How does a small helical protein hold on to a surface where greasy side chains lie among charged ones? It has to cover the hydrocarbon without stranding the charges. That was the problem posed by this site on KdsD, from a Magnetococcales bacterium.

The target sequence was: MSTLKTDLTVANVMLPAHEIPVAPTSTILKEILDMMGRYRLGIVCITNQAGKLEGVFTDGDVRRLLLKDQKPFAALFNDDIGVHITKNCTTTTADAPLTVAVDVMGSKRIWDLPVVGQDGVLVGLLHLHPAVSTLLDLRKRQE

The starting binder, a miniprotein of 76 residues, was: SEEEEEMEEIIKELKELLKELEDSNRPSKLYESLLKGNFDPEEVLYRFEIDEEILDMIFELAQKLIKNLKEKEEEQ

Structure prediction before any mutation:
Amino acid sequence: MSTLKTDLTVANVMLPAHEIPVAPTSTILKEILDMMGRYRLGIVCITNQAGKLEGVFTDGDVRRLLLKDQKPFAALFNDDIGVHITKNCTTTTADAPLTVAVDVMGSKRIWDLPVVGQDGVLVGLLHLHPAVSTLLDLRKRQE
Amino acid sequence: SEEEEEMEEIIKELKELLKELEDSNRPSKLYESLLKGNFDPEEVLYRFEIDEEILDMIFELAQKLIKNLKEKEEEQ
């Protein structure tokens, strides 16, 4: 098997876990919203004490909470985030081909794809901007 | 050639869309307003909708870029 230039992997592009917003399931929604505003990645990854990914909370999840229109948004602030995450979120691995991972993001209409190891431990995040920027740089080098 | 011009337009549009998404202060300002409770829900939902439309455009163009990258490697 030969390595092609278009076979860049997720590892080449991902944000490492220490650069992304990560919180335990007991974190309250108010704190999650503050993290979302500070990091501007559109996502917070939710982990257990061992660093295993339990789920995510995204801009899309905020949108869906607002659409419920059941009670004032601030009334949700003290909820543990675990109540609002979807477990079994879509993930990728560090050795996955970058183009395959971008295809998954497009087909599922997501901006961010958590990267996990074989044991489910969060190791990074594939974010839209660096992923597409890398493809643009690769195209420029092929000129 | 016409193909090269199309790809240059795709690349230009991708860069513009990425910059528009990155330059937006909407995430910080939006989350500040949500935390203070001083926001118009319809305006917030509209801003999220715009971001989703930008995302769809980026992925559509990125698919074309990926196809072009693979085609150029096959020519080598």
């Amino acid at each position: 098997m030969s390595t092609l230039k278009t076979d860049l992997t997720v590892a080449n592009v991902m944000l490492p876990a220490h650069e992304i917003p990560v919180a335990p399931t007991s974190t309250i929604l108010k704190e999650i919203l503050d993290m979302m505003g500070r990091y501007r990645l559109g996502i917070v990854c939710i982990t257990n004490q061992a660093g295993k990914l339990e789920g995510v909370f995204t801009d899309g999840d905020v949108r869906r909470l607002l659409l419920k229109d059941q009670k004032p948004f601030a009334a949700l602030f003290n909820d543990d985030i675990g109540v609002h995450i979807t477990k079994n979120c879509t993930t990728t691995t560090a050795d996955a081909p970058l183009t395959v991972a971008v295809d998954v993001m497009g087909s599922k209409r997501i901006w961010d794809l958590p990267v996990v190891g074989q044991d489910g431990v969060l190791v990074g995040l594939l974010h839209l901007h660096p992923a597409v920027s890398t493809l643009l740089d690769l195209r420029k080098r092929q000129e | 050639s016409e193909e090269e011009e199309e790809m240059e337009e795709i690349i230009k549009e991708l860069k513009e869309l990425l910059k528009e998404l990155e330059d937006s202060n909407r995430p910080s300002k939006l989350y500040e307003s949500l935390l203070k409770g001083n926001f118009d829900p319809e305006e917030v939902l509209y801003r999220f909708e715009i971001d989703e439309e930008i995302l769809d455009m980026i992925f559509e163009l990125a698919q074309k870029l990926i196809k072009n990258l693979k085609e150029k490697e096959e020519e080598q």

All structures and effects here came from computer prediction, and real binding may differ. Each variant was built on the template, the best design so far, and replaced it only if predicted to be better.

We begin on the binder's third helix, with leucine 65 to isoleucine. The leucine had rested against the target's Leu135, Leu136 and Arg139. Edited this way, the binder was predicted to bind less strongly. Ile65 reached only Leu136, and the binder's Leu69 lost contacts too. Branching next to the backbone probably suited this spot poorly.

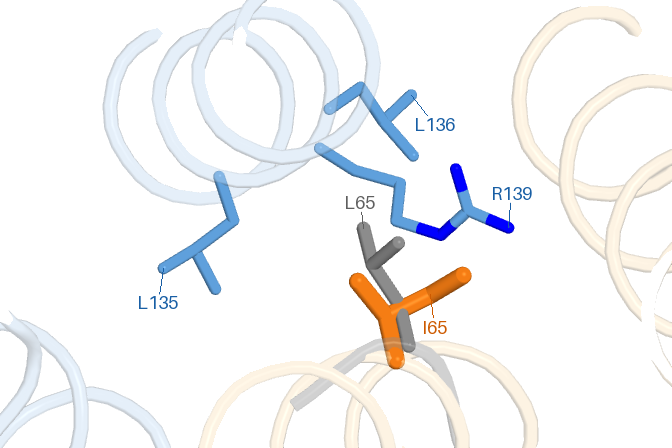
Leucine 65 to isoleucine beside Leu135, Leu136 and Arg139, with the old side chain gray, the new one orange and target residues blue. Only one of the repeated predictions is pictured each time, with dashes for its possible hydrogen bonds; the discussion ignores those that don't recur across predictions.

Phenylalanine 59 to tyrosine altered a ring lying on the target's Met105, Gly106, Ile110 and Leu128. The computed outcome was no real change in binding. Tyr59 kept most of that packing and hydrogen-bonded to the backbone of Ile110, perhaps just repaying the cost of taking a hydroxyl out of water.

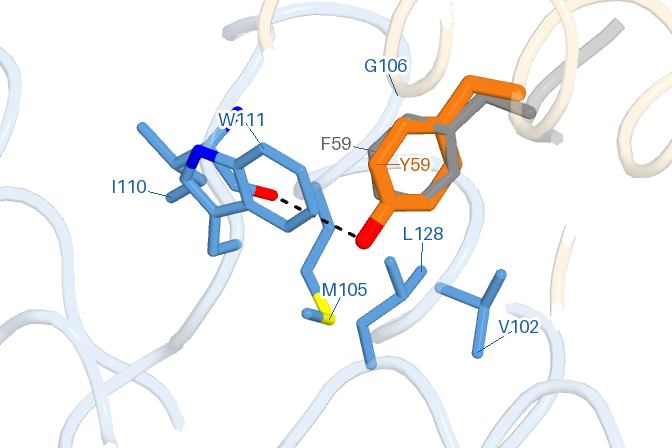
Phenylalanine 59 to tyrosine among the target's Met105, Gly106, Ile110 and Leu128.

The next variant combined tyrosine 31 to leucine, leucine 65 to proline and lysine 72 to proline. Tyr31 had covered the target's Leu33, Met36, Gly37 and Val62 and hydrogen-bonded to Asp59, while Leu65 and Lys72 both met Arg139. Predicted affinity fell sharply. The binder could not be placed with confidence, so its new contacts were unknown. Prolines disrupt helices, making them likely suspects, though no mutation was tested alone.

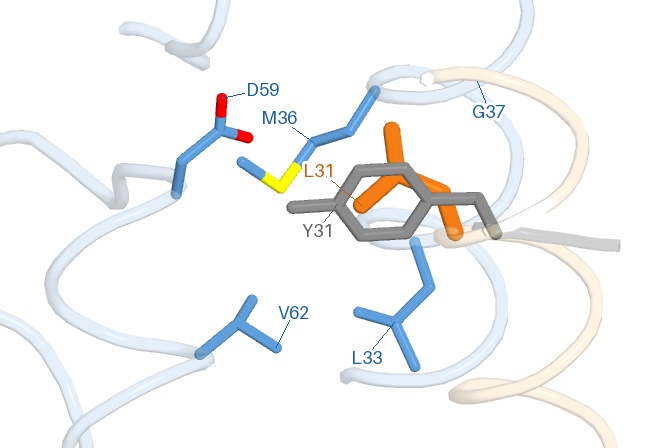
Tyrosine 31 to leucine, overlaid on the template's pose near the target's Leu33, Met36 and Val62.

Phenylalanine 48 to asparagine replaced a ring spanning the target's Asp59, Val62 and Arg63. The complex was expected to form less readily. Asn48 touched only Arg63, and the binder's Leu45 came away from Leu66. A small polar amide apparently could not cover the same surface.

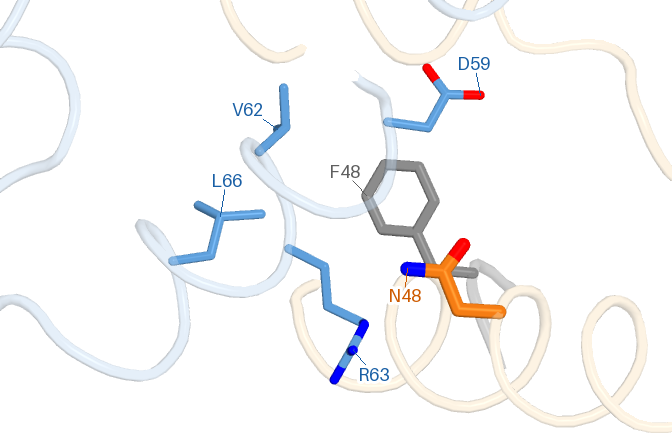
Phenylalanine 48 to asparagine near the target's Asp59, Val62, Arg63 and Leu66.

Asparagine 25 to leucine, glutamate 49 to proline and leucine 65 to phenylalanine came together. Asn25 and Glu49 had only grazed the target's Arg40 and Arg63 respectively, while Leu65 lay on Leu135, Leu136 and Arg139. This variant was predicted to bind far less strongly. Phe65 kept those partners, loop residue Leu25 met Trp111, and Pro49 made no lasting contact. A proline within the third helix was a plausible cause, but the effects could not be separated.

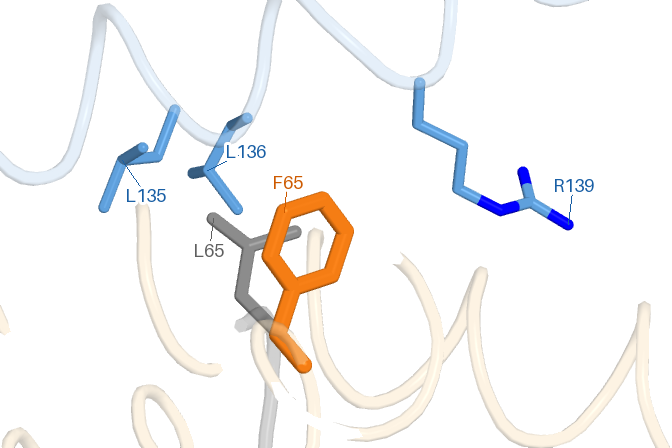
Leucine 65 to phenylalanine against the target's Leu135, Leu136 and Arg139.

Leucine 69 to isoleucine changed a residue on the target's Leu135, Leu138 and Arg139. The modelled outcome was a gain in binding. Ile69 kept these contacts, added Lys5 and Gln142, and formed a backbone hydrogen bond to Gln142, suggesting a snugger fit near the helix end. The same swap had fared differently one turn earlier, so local shape seemed to matter. This variant became the template.

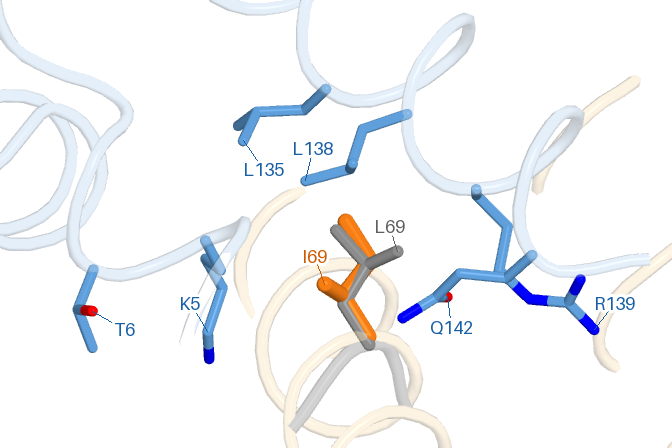
Leucine 69 to isoleucine near the target's Lys5, Leu135, Leu138, Arg139 and Gln142.

Glutamate 52 to phenylalanine replaced a salt-bridge partner of the target's Arg63. Affinity was expected to stay put. The ring settled against Asp59, Arg63 and Trp111, so new packing may have offset the lost charge pair.

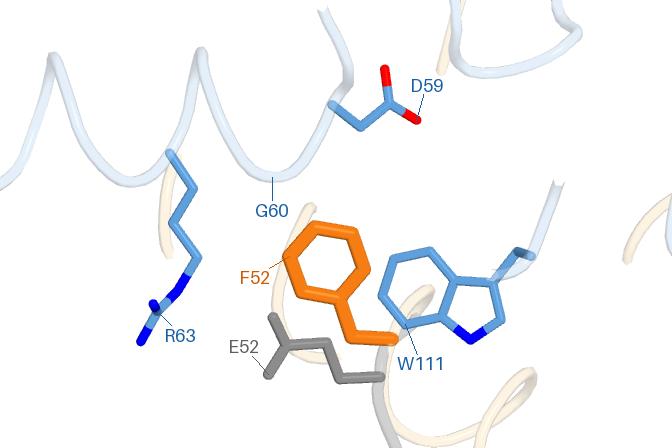
Glutamate 52 to phenylalanine beside the target's Asp59, Arg63 and Trp111.

Then came serine 28 to glutamate, leucine 55 to arginine and isoleucine 66 to valine. Ser28 had hydrogen-bonded to the backbone of the target's Gly37, Leu55 had leaned on Trp111, and Ile66 on Thr99, Val102 and Leu135. The complex was predicted to form more readily. Glu28 made a salt bridge with Arg40, and Arg55 made one with Asp59 while still lying on Trp111. Val66 gave up Leu135. Matching charges plausibly helped, although no single mutation could take the credit. All three entered the template.

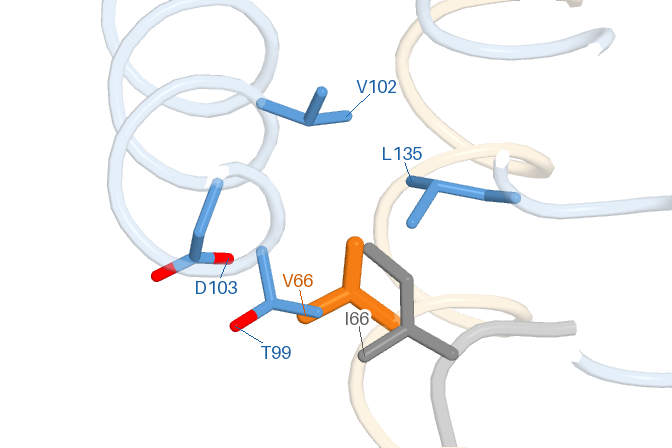
Isoleucine 66 to valine near the target's Thr99, Val102 and Leu135.

Phenylalanine 59 to tyrosine returned in this background, where the ring also touched the target's Arg109 and Trp111. The binder was predicted to bind just as strongly. Tyr59 hydrogen-bonded to the backbone of both residues but lost Met105, again apparently an even trade.

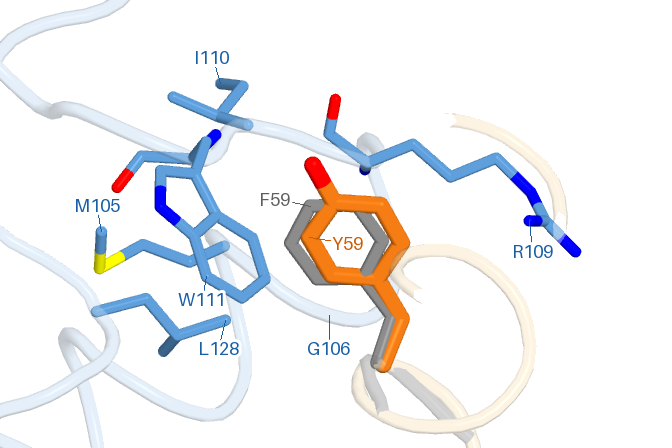
Phenylalanine 59 to tyrosine with the target's Met105, Arg109, Ile110 and Trp111.

Aspartate 56 to asparagine neutralized a side chain salt-bridged to the target's Arg109. The calculated outcome was essentially unchanged binding. Asn56 hardly reached the arginine, while the binder's Gln63 gained a hydrogen bond to Ser107. Either that compensated, or the bridge had been worth little.

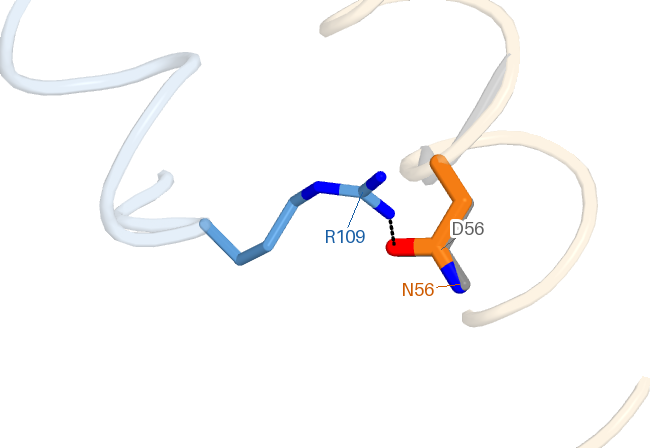
Aspartate 56 to asparagine beside the target's Arg109.

Glutamate 49 to aspartate shortened a side chain that only brushed the target's Arg63. Predicted affinity held steady. Asp49 did form a salt bridge with Arg63, but such pairs often yield little when water competes for both charges.

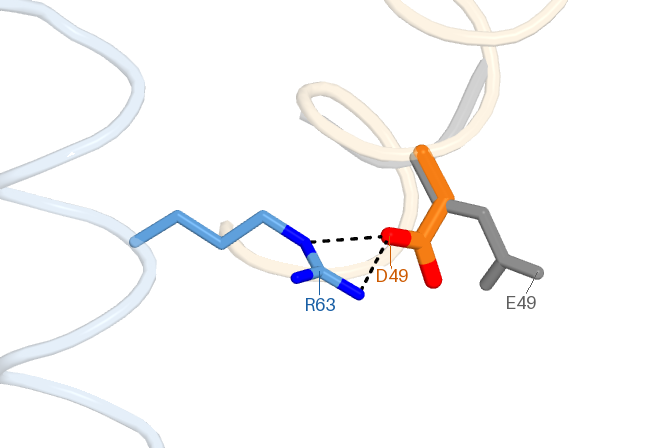
Glutamate 49 to aspartate beside the target's Arg63.

Glutamate 73 to glutamine concerned a residue near the binder's end, by now in faint contact with the target's Thr6 and Gln142. The complex was expected to form as readily as before. Gln73 merely skimmed Leu138 and Gln142, so there was probably little at stake.

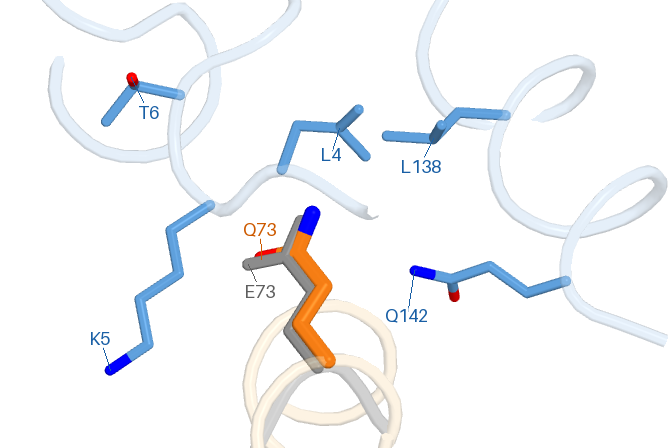
Glutamate 73 to glutamine near the target's Thr6, Leu138 and Gln142.

Another variant joined leucine 35 to arginine, glutamate 52 to methionine and isoleucine 69 to tyrosine. Leu35 had touched the target's Lys30, Leu33, Asp34 and Phe77, Glu52 had paired with Arg63, and Ile69 had lain on Leu135, Leu138 and Arg139. So edited, the binder was predicted to bind less strongly. Arg35 gained a salt bridge to Asp34 but lost Leu33 and Phe77, and Met52 simply rested on Arg63. Tyr69 hydrogen-bonded to the backbone of Leu135 and Arg139, but the bond to Gln142 disappeared. The new polar contacts may not have repaid these losses.

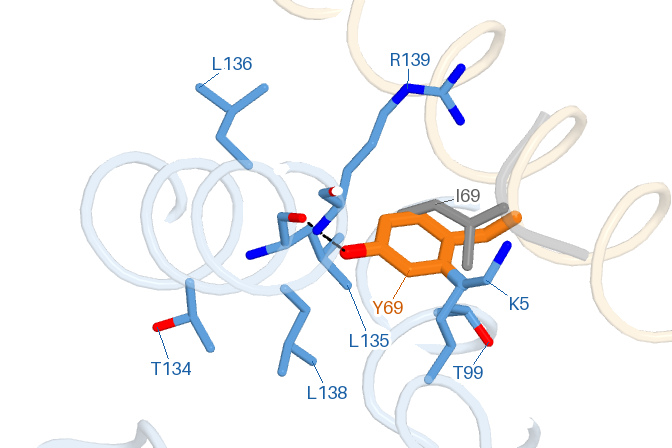
Isoleucine 69 to tyrosine among the target's Lys5, Thr99, Leu135, Leu138 and Arg139.

Glutamate 22 to arginine came with leucine 35 to phenylalanine and phenylalanine 48 to leucine. Glu22 had rested on the target's His129, Leu35 on the patch including Leu33 and Phe77, and Phe48 on Asp59, Val62 and Arg63. The predicted outcome was a loss of binding. Arg22 scarcely met His129, Phe35 lost Leu33 and Phe77, and Leu48 kept its partners with a smaller side chain. Thinner packing at any of these places could have been responsible.

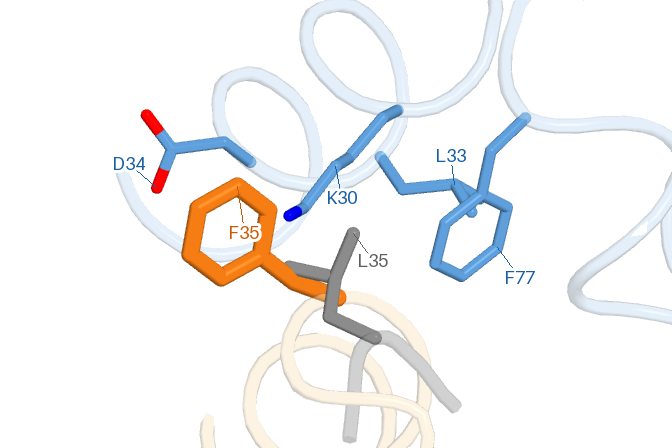
Leucine 35 to phenylalanine near the target's Lys30, Leu33, Asp34 and Phe77.

Tyrosine 31 to phenylalanine removed the hydroxyl that bonded to the target's Asp59, from a ring lying on Leu33, Met36, Gly37 and Val62. Modelled affinity stayed about level. Phe31 lost Asp59 and Val62 but held the rest, suggesting that the hydroxyl was dispensable.

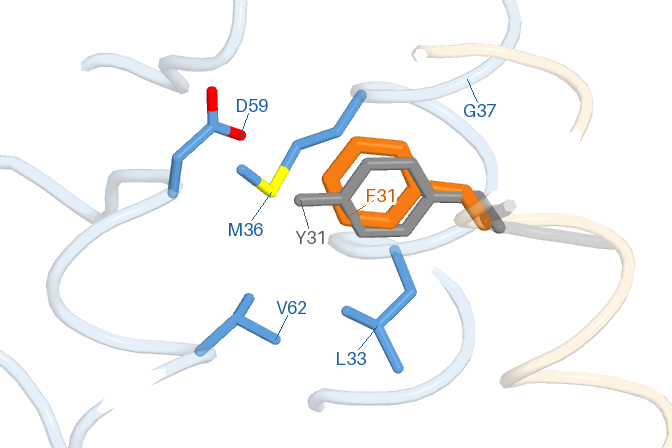
Tyrosine 31 to phenylalanine among the target's Leu33, Met36, Gly37, Asp59 and Val62.

Glutamate 49 to methionine revisited the marginal contact with the target's Arg63. The complex was predicted to form about as readily. Met49 found no consistent partner, as would fit a position at the edge of the interface.

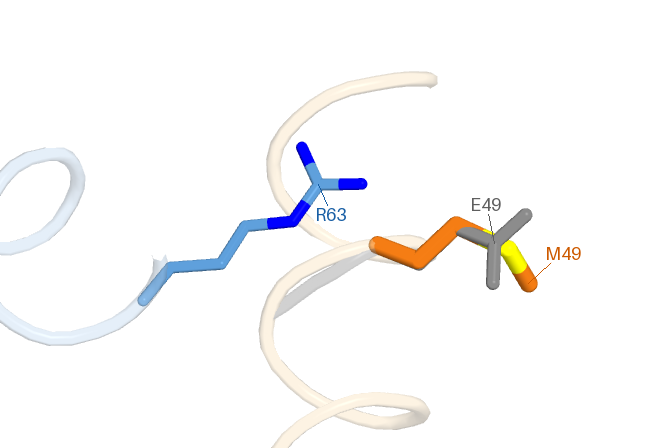
Glutamate 49 to methionine near the target's Arg63.

The best design overall therefore carried Glu28, Arg55, Val66 and Ile69. It was predicted to bind better than the starting binder, with a confidently modelled interface.

Its sequence was: SEEEEEMEEIIKELKELLKELEDSNRPEKLYESLLKGNFDPEEVLYRFEIDEEIRDMIFELAQKLVKNIKEKEEEQ

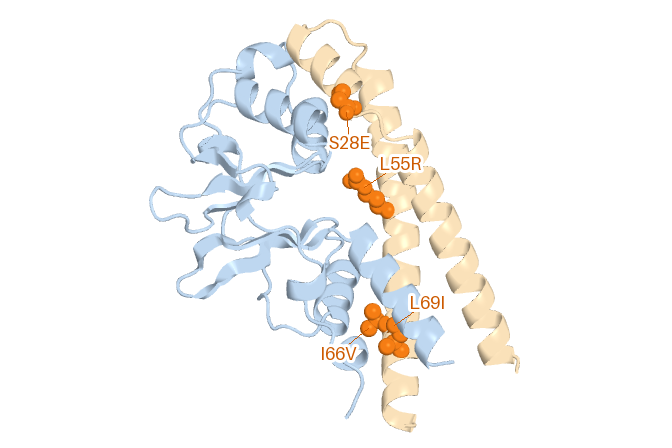
The final complex, with the target pale blue, the binder pale orange and the side chains that differ from the start as orange spheres.

So what did this target want? The predictions favored a broad nonpolar core. On the binder, that meant Phe48 over the target's Val62 and Arg63, and either phenylalanine or tyrosine at 31, over Leu33 and Met36, and at 59, over Ile110 and Leu128. Against the target helix bearing Leu135, they preferred leucine at binder position 65 and isoleucine at 69. Leu35 against Leu33 and Phe77, and the pairing of Glu28 and Arg55 with the target's Arg40 and Asp59, also looked useful, though that evidence came only from combined mutations.

Binder positions 49, 52, 56 and 73 tolerated some substitution, and an added salt bridge or hydrogen bond did not reliably raise predicted affinity. The predictions argued against a small polar residue at 48, against isoleucine at 65 and, by inference, against proline within the third helix.